# A nanobody against Zobellia phosphoribosylpyrophosphate synthetase

The binder covered a surface of Zobellia phosphoribosylpyrophosphate synthetase made of strands bearing both charged and nonpolar side chains, adjoining loops and a helical stretch.

Target, possibly a single domain of the enzyme: MNGEYAKHEKDAIDEFEKKGYTARYRYENDVLINLETHKNYKPVDITIIKEFRYEGMSNPDDLSILYIIETTDGSKGTFLMAYGPSADIDTATFFKDVPDENYHRE

Starting nanobody: QVQLVESGGGLVQAGGSLRLSCAASGSVSSILYAGWYRQAPGKQRELVAAIFFDGGIYYADSVKGRFTLSRDNAKNTVYLQMNSLKPEDTAVYYCNVLDSGNYWGQGTQVTVSS

Structure prediction before any mutation:
């Protein structure tokens, strides 16, 4: 485990990896990048299948959201995002710009 | 750019209620996150409740069921309704808003007497 993840978040990641959600993504310069394939995605290319909310791991002032993601080219994976005082605004804006119809609500 | 004004604090007896407001003004574009935090003397600041751009809401265990967070998008204002107040809720309450930047209000004192 990267020491920054709470056990609860790690359990959700492990569960979805068993379901084929193995891709890892990084935000950079207005796109989400698949770290294995190096393909780039705009917000319109992203579907949020599910989200889990957690208390911050090492920063109690933040919350995290684990996004379970599918992309238009068929990749499936996860992305952990911090919200709160230490959040990266550009990354948060990326997820805000994902079309509402692409968010599956629980 | 964005200014936050908190209001609604005060002195109240245990069991009472207060409603805090956090009004955002200026170049408000899209509130990505708004959170209420509190800090009592000699204690670390703690997150109390937060609302995300998609409407999801978080409550700390210590306030769940007693506090209710809501938002009026037309007024760019976030409210914290605090019911069944306890002396341990005594703190300065701060609003944090993530929009075009990371903004904090000046704080509003809540004092709950027994």
């Amino acid at each position: 485990m990267n020491g920054e993840y709470a056990k609860h978040e790690k359990d959700a990641i492990d569960e979805f990896e068993k379901k084929g959600y193995t891709a890892r993504y990084r935000y950079e310069n207005d796109v989400l990048i698949n770290l294995e394939t190096h393909k780039n995605y705009k917000p319109v290319d992203i579907t949020i299948i599910k989200e889990f909310r957690y208390e911050g791991m090492s920063n109690p002032d933040d919350l995290s959201i684990l996004y379970i993601i599918e992309t238009t080219d068929g990749s499936k994976g996860t992305f952990l995002m911090a919200y709160g005082p230490s959040a990266d605004i550009d990354t948060a804006t990326f997820f805000k710009d994902v079309p509402d119809e692409n968010y599956h609500r629980e | 750019q964005v200014q936050l004004v908190e209001s609604g604090g005060g002195l109240v007896q245990a069991g009472g209620s207060l409603r805090l407001s956090c009004a955002a003004s200026g170049s408000v574009s899209s509130i990505l996150y708004a959170g209420w935090y509190r800090q009592a003397p000699g204690k670390q600041r703690e997150l109390v409740a937060a609302i995300f751009f998609d409407g999801g809401i978080y409550y700390a265990d210590s306030v769940k069921g007693r506090f209710t967070l809501s938002r009026d998008n037309a007024k760019n204002t976030v409210y914290l309704q605090m019911n069944s107040l306890k002396p341990e809720d005594t703190a300065v309450y701060y609003c944090n808003v993530l929009d075009s930047g990371n903004y904090w209000g000046q704080g509003t004192q809540v004092t709950v007497s027994s």

Numbering runs sequentially along each chain, not by an antibody scheme. All structures and outcomes were computed rather than measured, with each predicted complex judged at its interface. Each round made swaps in the binder and compared the result with the incumbent, the best design up to then.

## The CDR loops around target Y83

Round 1 tried F53→D + G101→V. Binder F53 in CDR2 had rested against target Y83, F95, K96 and Y103, while G101 in CDR3 grazed target I89. Our calculations indicated that the pair strongly disfavored complex formation. No reliable pose emerged. A carboxylate may have suited the aromatic patch poorly, or valine may have strained CDR3.

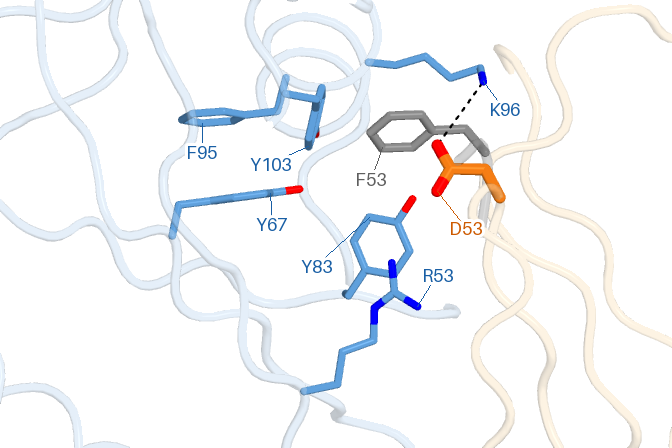
F53→D near target Y83, F95, K96 and Y103, with the old side chain gray, the new one orange and target residues blue. Only one of the repeated predictions is pictured each time, with dashes for its possible hydrogen bonds; the text goes by what most predictions agree on, which may be fewer bonds.

Round 2 tried F52→Y + F53→E. Binder F52 had lain against target R53, L63, I65 and Y83, beside F53 on its aromatic patch. Carrying both, the binder was predicted to bind about as well as the incumbent. Y52 left target L63 and I65 but hydrogen-bonded to target E55, and E53 kept only target K96. New packing by binder Y33, L47 and L98 may have offset the losses.

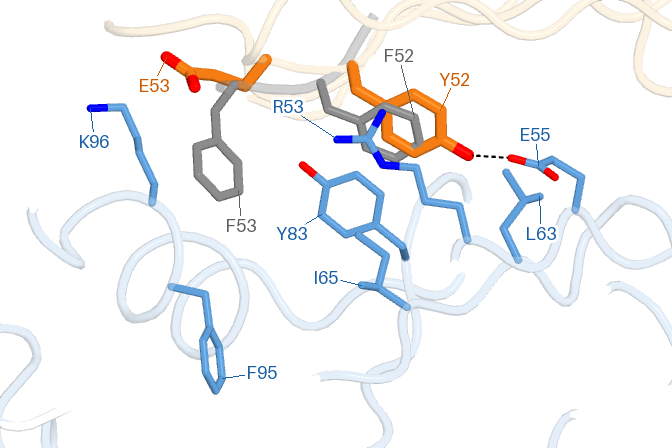
F52→Y + F53→E among target R53, E55, L63, I65, Y83 and K96.

Round 3 tried Y33→F + N102→S. Binder Y33 in CDR1 had touched target Y83 and G84, and N102 had packed against target P85 and hydrogen-bonded to its backbone. Together the swaps improved predicted affinity, and both were carried forward. The contacts were unchanged and did not explain the gain, though shedding a hydroxyl may have made position 33 easier to bury.

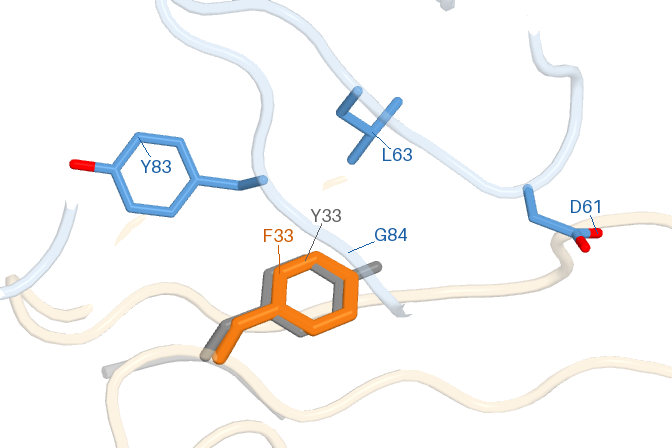
Y33→F beside target L63, Y83 and G84.

Round 4 tried L32→K + F52→N. Binder L32 had leaned on target A92 and K96, and F52 on target R53, L63, I65 and Y83. With these swaps, predicted affinity fell sharply. The complex could not be modelled with confidence. Lysine might have repelled target K96, and asparagine offered little to the nonpolar side chains around position 52.

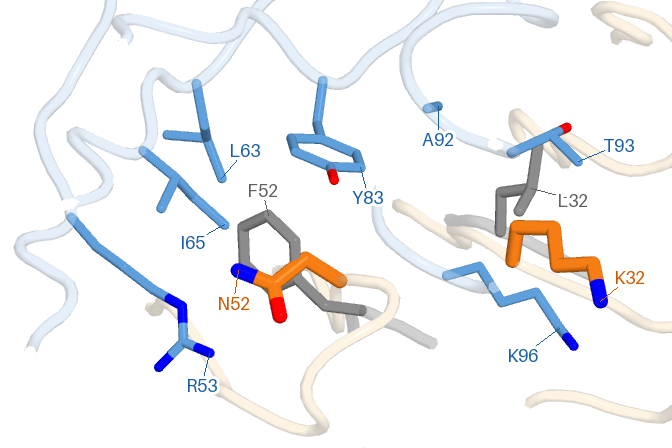
L32→K + F52→N laid onto the earlier pose, near target L63, I65, Y83, A92 and K96.

Round 5 tried L32→W + F52→Y, replacing the same leucine on the target's helical stretch and phenylalanine on its strands. Computed binding worsened greatly, leaving no dependable pose. Y52 had been tolerated in round 2, albeit with different neighbors, so the bulky tryptophan was the likelier cause.

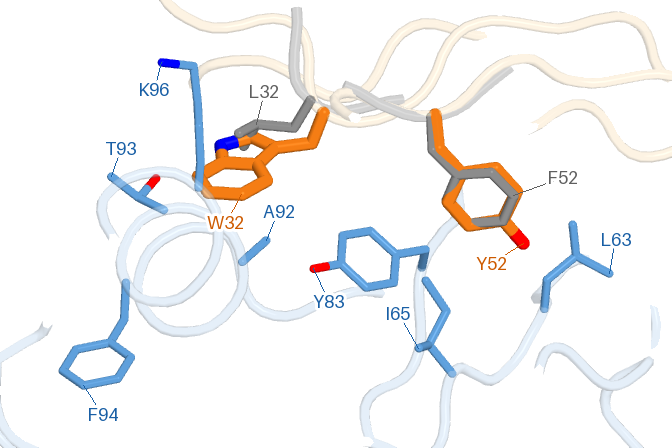
L32→W + F52→Y laid onto the earlier pose, near target L63, I65, Y83, A92, T93 and K96.

Round 6 tried F52→I + D99→S. Binder F52 still spanned target R53, L63, I65 and Y83, while D99 only brushed target I89. Our calculations indicated that the pair favored complex formation, and it became the incumbent. I52 kept target I65 and Y83, and S99 stayed peripheral. Binder I57 gained a backbone hydrogen bond to target R53, while binder D54 lost its salt bridges to target R53 and R105. A compact hydrophobic residue may have let CDR2 settle better, although neither swap was tested alone.

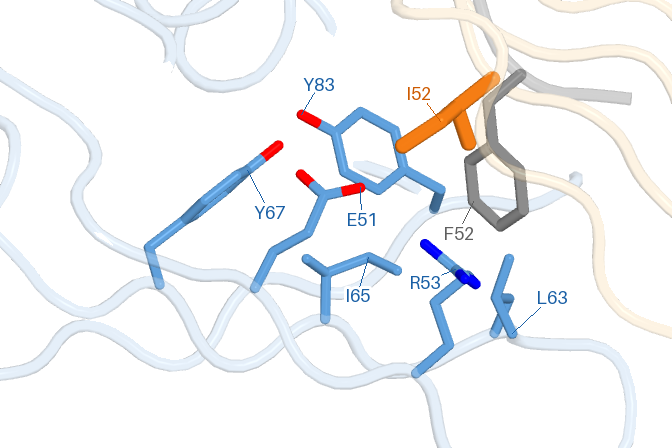
F52→I against target R53, L63, I65 and Y83.

Round 7 tried F33→Y + I52→Q + D54→Y + S99→Y. Binder F33 had touched target Y83 and G84, I52 had met target I65 and Y83, D54 had sat near the like-charged target E51, and S99 had skimmed target I89. Carrying all four, the binder was probably far weaker than the incumbent. No credible pose remained. A polar residue at 52 was one plausible cause among several.

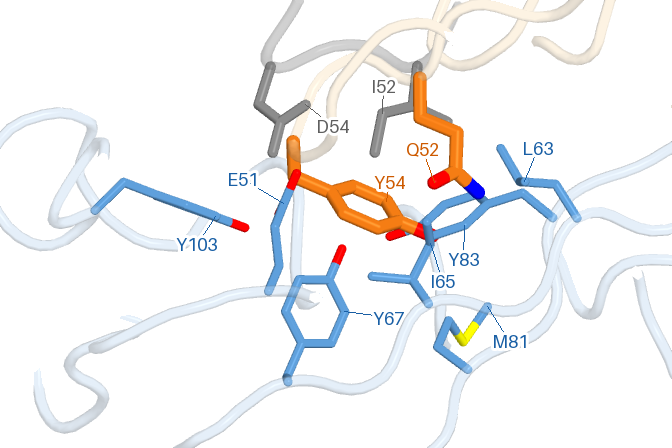
I52→Q + D54→Y laid onto the earlier pose, near target E51, I65 and Y83.

## The charged strand residues and the P85 loop

Round 8 tried S30→I + G56→S. Binder S30 had touched target K96, and G56 had scarcely reached target E51 and R53. The pair left predicted affinity about the same and was not adopted. I30 kept the lysine contact, and S56 hydrogen-bonded to both strand residues. These gains were perhaps cancelled as binder I57 lost its backbone bond to target R53 and binder F53 left target Y103.

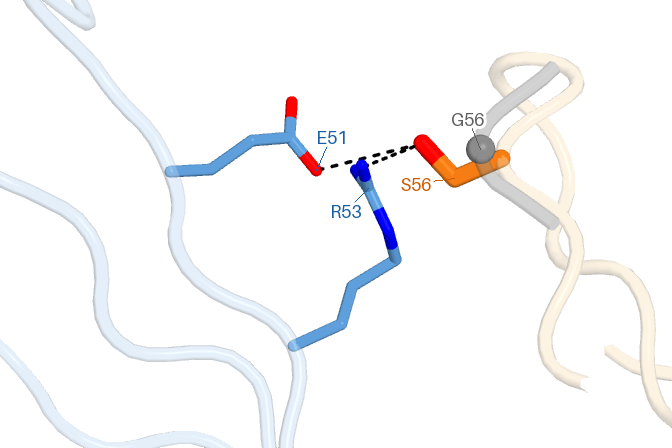
G56→S beside target E51 and R53.

Round 9 tried F53→Y + Y58→D. Binder F53 had occupied the patch of target Y83, F95, K96 and Y103, and Y58 had packed against target E55 and L63. With both swaps, predicted affinity dropped steeply, and no trustworthy pose was found. Aspartate would have removed a ring from target L63 and put negative charge near target E55, though the added hydroxyl at 53 may also have mattered.

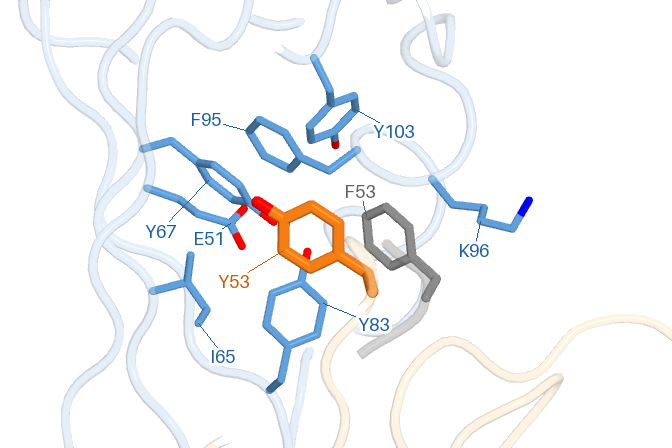
F53→Y laid onto the earlier pose, near target Y83, F95, K96 and Y103.

Round 10 tried S100→P + S102→N in CDR3. Binder S100 had grazed target I89, while S102 had packed and hydrogen-bonded at target P85. Modelled binding worsened. N102 kept the hydrogen bond without the packing, binder L98 left target I89, and binder L32 left target A92. Asparagine had packed here in the starting design, so proline may have reshaped the loop.

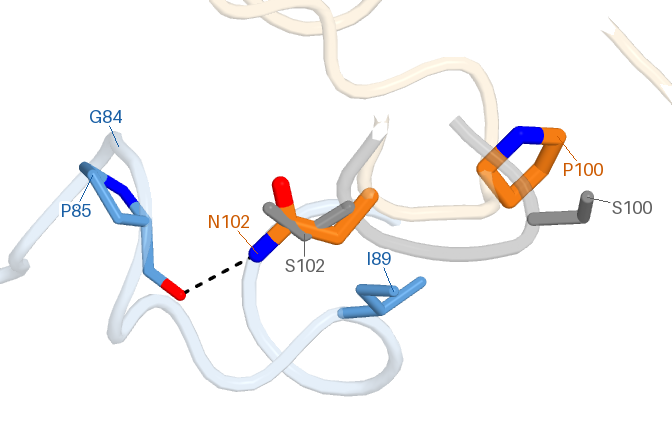
S100→P + S102→N near target G84, P85 and I89.

## CDR2 across the target's strands

Round 11 tried I52→G + F53→I. Binder I52 had covered target I65 and Y83, and F53 had met target Y83, F95, K96 and Y103. Our calculations indicated that these swaps heavily disfavored complex formation. G52 barely reached target Y83. I53 made a backbone hydrogen bond to that tyrosine but packed only against target F95 and K96. The smaller residues probably left too much nonpolar surface uncovered.

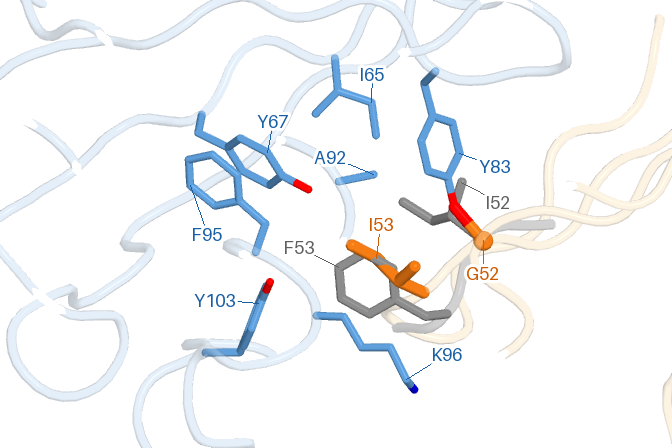
I52→G + F53→I near target I65, Y83, F95, K96 and Y103.

Round 12 tried F33→L + F53→V + S99→D + G101→Y. Both binder phenylalanines had touched target Y83, while S99 and G101 had lain at the fringe of target I89. Carrying this set, the binder was expected to be much weaker than the incumbent. Its pose was uncertain. Removing both rings from target Y83 could have been responsible, as could losing the flexible glycine, which was also replaced in round 1.

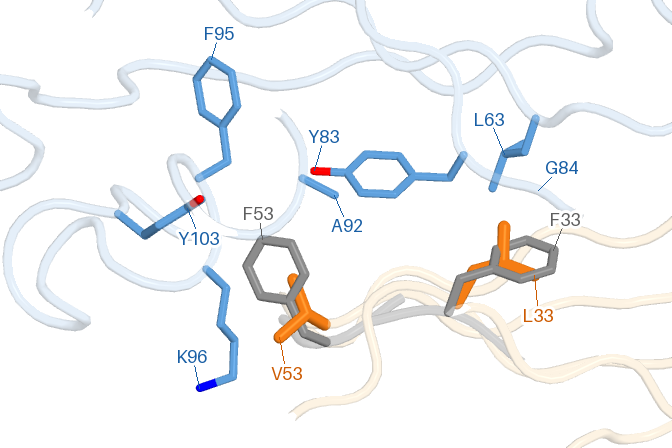
F33→L + F53→V laid onto the earlier pose, around target Y83, G84, F95 and K96.

Round 13 tried A50→D + I57→V. Binder A50 had just reached target L63, and the I57 backbone had bonded to target R53. The pair severely compromised predicted affinity. D50 formed a salt bridge with target R53, but the backbone bond disappeared and binder I52 left target I65. Burying a charge beside target L63 probably cost more than the bridge returned.

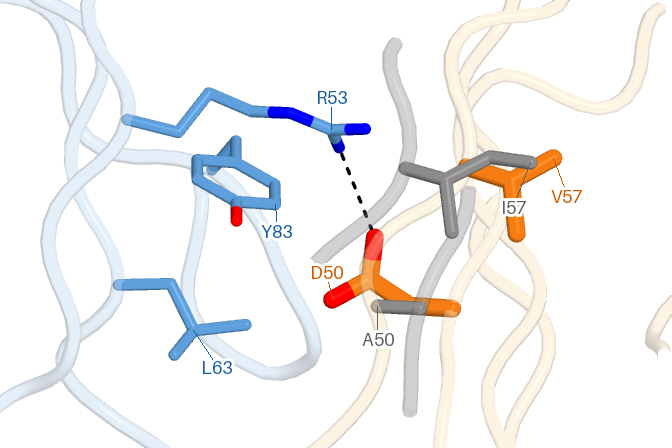
A50→D + I57→V near target R53, L63 and Y83.

Round 14 tried I52→D + S102→G. Binder I52 had rested on target I65 and Y83, and S102 had held target P85. With the two swaps, computed affinity fell far, and no convincing pose was obtained. The result fitted the earlier ones with asparagine and glutamine, suggesting that position 52 needed a substantial nonpolar surface. Glycine may also have loosened CDR3.

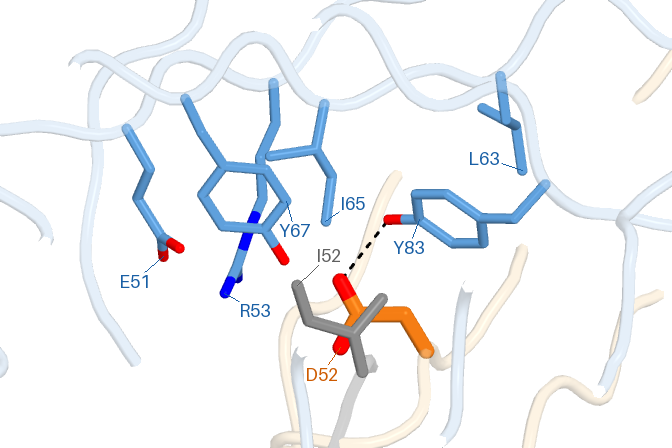
I52→D among target R53, L63, I65 and Y83.

Round 15 tried S30→I + D54→E + G56→S + S100→E. Binder S30 had touched target K96, D54 had sat close to target E51, G56 had skimmed target E51 and R53, and S100 had brushed target I89. Predicted binding improved, and all four were carried forward. I30 and E100 kept their predecessors' contacts, while E54 made no stable one. Binder S56 and Y58 hydrogen-bonded to target E51, Y58 also packed against target R53, and binder F33 reached target L63.

S30→I + G56→S had been neutral in round 8, so the gain apparently needed at least one of the glutamates. Relief of repulsion between binder position 54 and target E51 was a plausible reason.

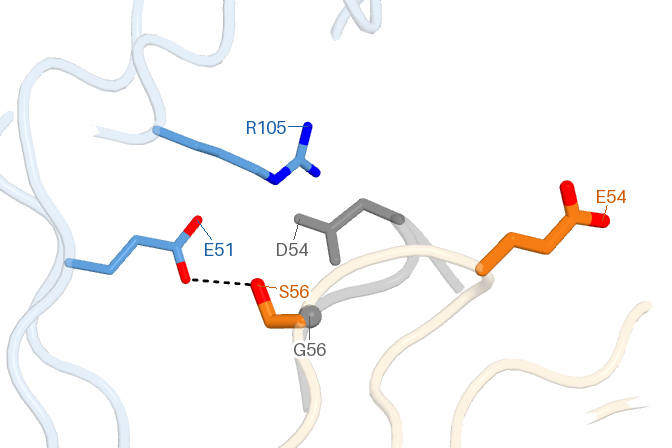
D54→E + G56→S near target E51 and R105, with the old binder laid onto the new pose.

## The helical stretch and the E51 edge

Round 16 tried L32→Y + L98→F. Binder L32 had touched target A92 and K96, and L98 had touched target I89. Our calculations indicated that the pair strongly disfavored complex formation. Y32 added target I89 and a hydrogen bond to target T93, and F98 added target A87. However, binder F33 left target L63, and binder Y58 lost target E51 and I65. The larger rings may have levered the binder away from the strands.

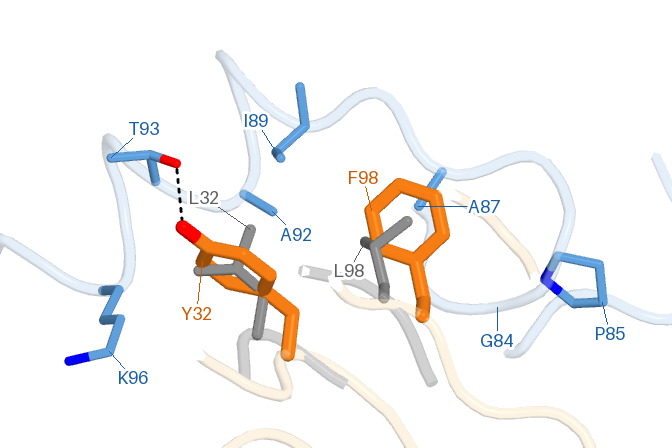
L32→Y + L98→F against target A87, I89, A92, T93 and K96.

Round 17 tried Y58→F + Y59→Q. Binder Y58 had hydrogen-bonded to target E51 and packed against target R53, L63 and I65, while the Y59 backbone had bonded to target R53. Carrying these swaps, the binder was predicted to be weaker than the incumbent. F58 shifted to target E55 and L63, and Q59 made no lasting contact. Losing both hydrogen bonds probably loosened this edge.

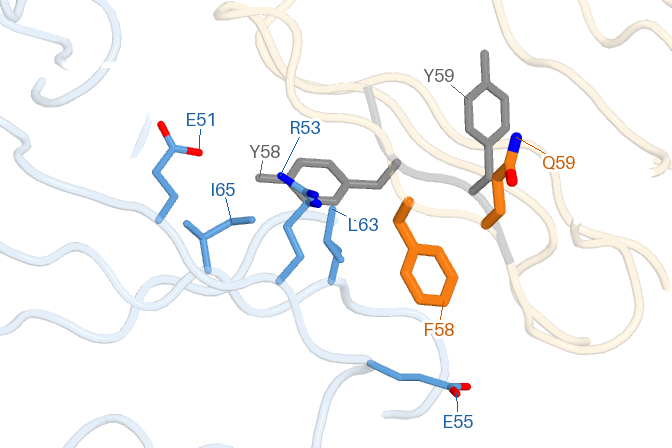
Y58→F + Y59→Q near target E51, R53, E55, L63 and I65.

Round 18 tried F53→M + S99→I. Binder F53 had nestled among target Y83, A92, F95 and K96, and S99 had grazed target I89. The swaps reduced predicted affinity. M53 kept only target Y83 and K96, I99 gained nothing, and binder Y58 traded its bond to target E51 for one to target E55. Flexible methionine seemingly filled the patch less well than the ring.

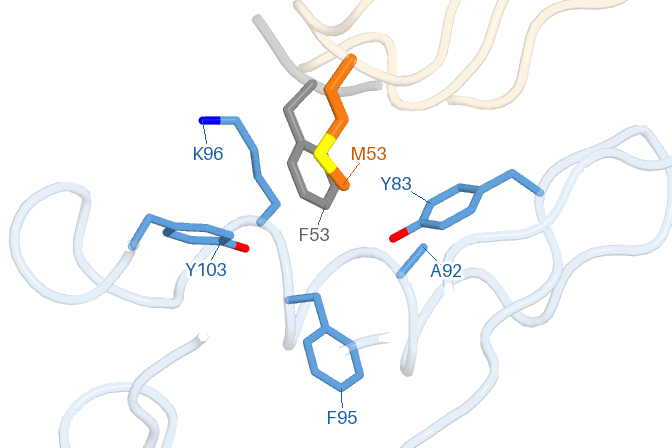
F53→M among target Y83, A92, F95 and K96.

Round 19 tried F53→G + S56→Y. Binder F53 had filled that same patch, and S56 had hydrogen-bonded to target E51. With this pair, predicted affinity fell greatly. G53 made no steady contact, Y56 packed against target R53 instead of bonding to E51, and binder Y58 lost both those target residues. The emptied patch and the disrupted hydrogen bonds probably both contributed.

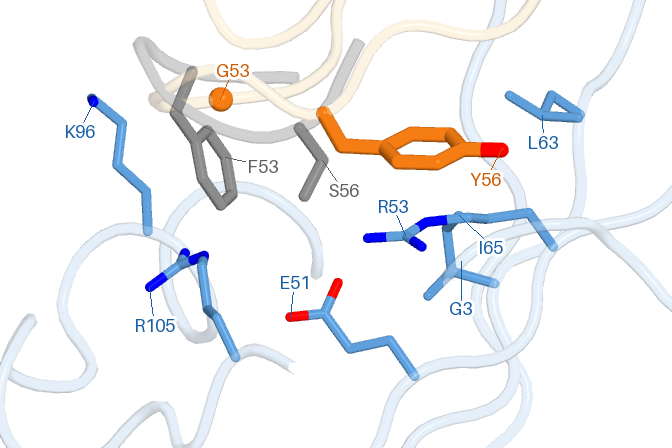
F53→G + S56→Y near target E51, R53 and K96.

## What this target wants

The best design came from round 15 and carried S30→I + Y33→F + F52→I + D54→E + G56→S + D99→S + S100→E + N102→S. It had a confidently modelled interface and was predicted to bind far better than the starting nanobody.

Final nanobody: QVQLVESGGGLVQAGGSLRLSCAASGSVSIILFAGWYRQAPGKQRELVAAIIFEGSIYYADSVKGRFTLSRDNAKNTVYLQMNSLKPEDTAVYYCNVLSEGSYWGQGTQVTVSS

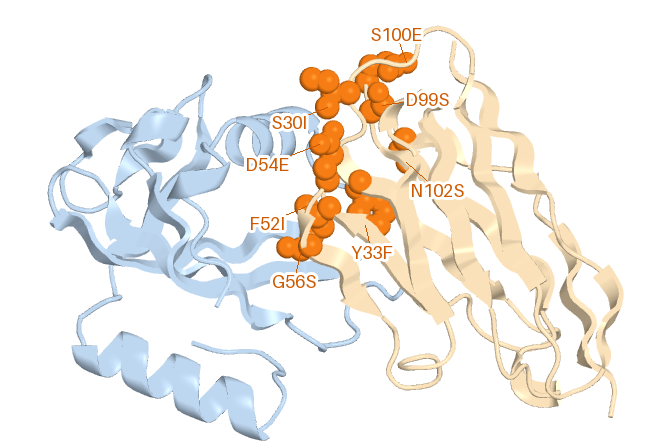
The final complex, with the target pale blue, the binder pale orange and side chains differing from the start as orange spheres.

The predictions favored a nonpolar center, with binder F33, I52 and F53 around target Y83 and reaching toward target L63, I65 and F95. Phenylalanine was the safest choice at 53, although glutamate was tolerated alongside Y52. Against the helical stretch, they favored leucine at binder positions 32 and 98. At the strand edge, they favored hydroxyl donors at binder positions 56 and 58 for target E51, with the Y59 backbone bonded to target R53. Binder S102 and W104 held target P85, and binder framework residues Y37 and R45, never varied, engaged target D61.

The predictions argued against small or strongly polar residues at binder position 52, aspartate at 50 or 58, lysine or large rings at 32, and replacing G101. Because swaps always came in groups, these preferences remained inferences. An added salt bridge or extra packing was a poor guide when the binder lost its hold elsewhere.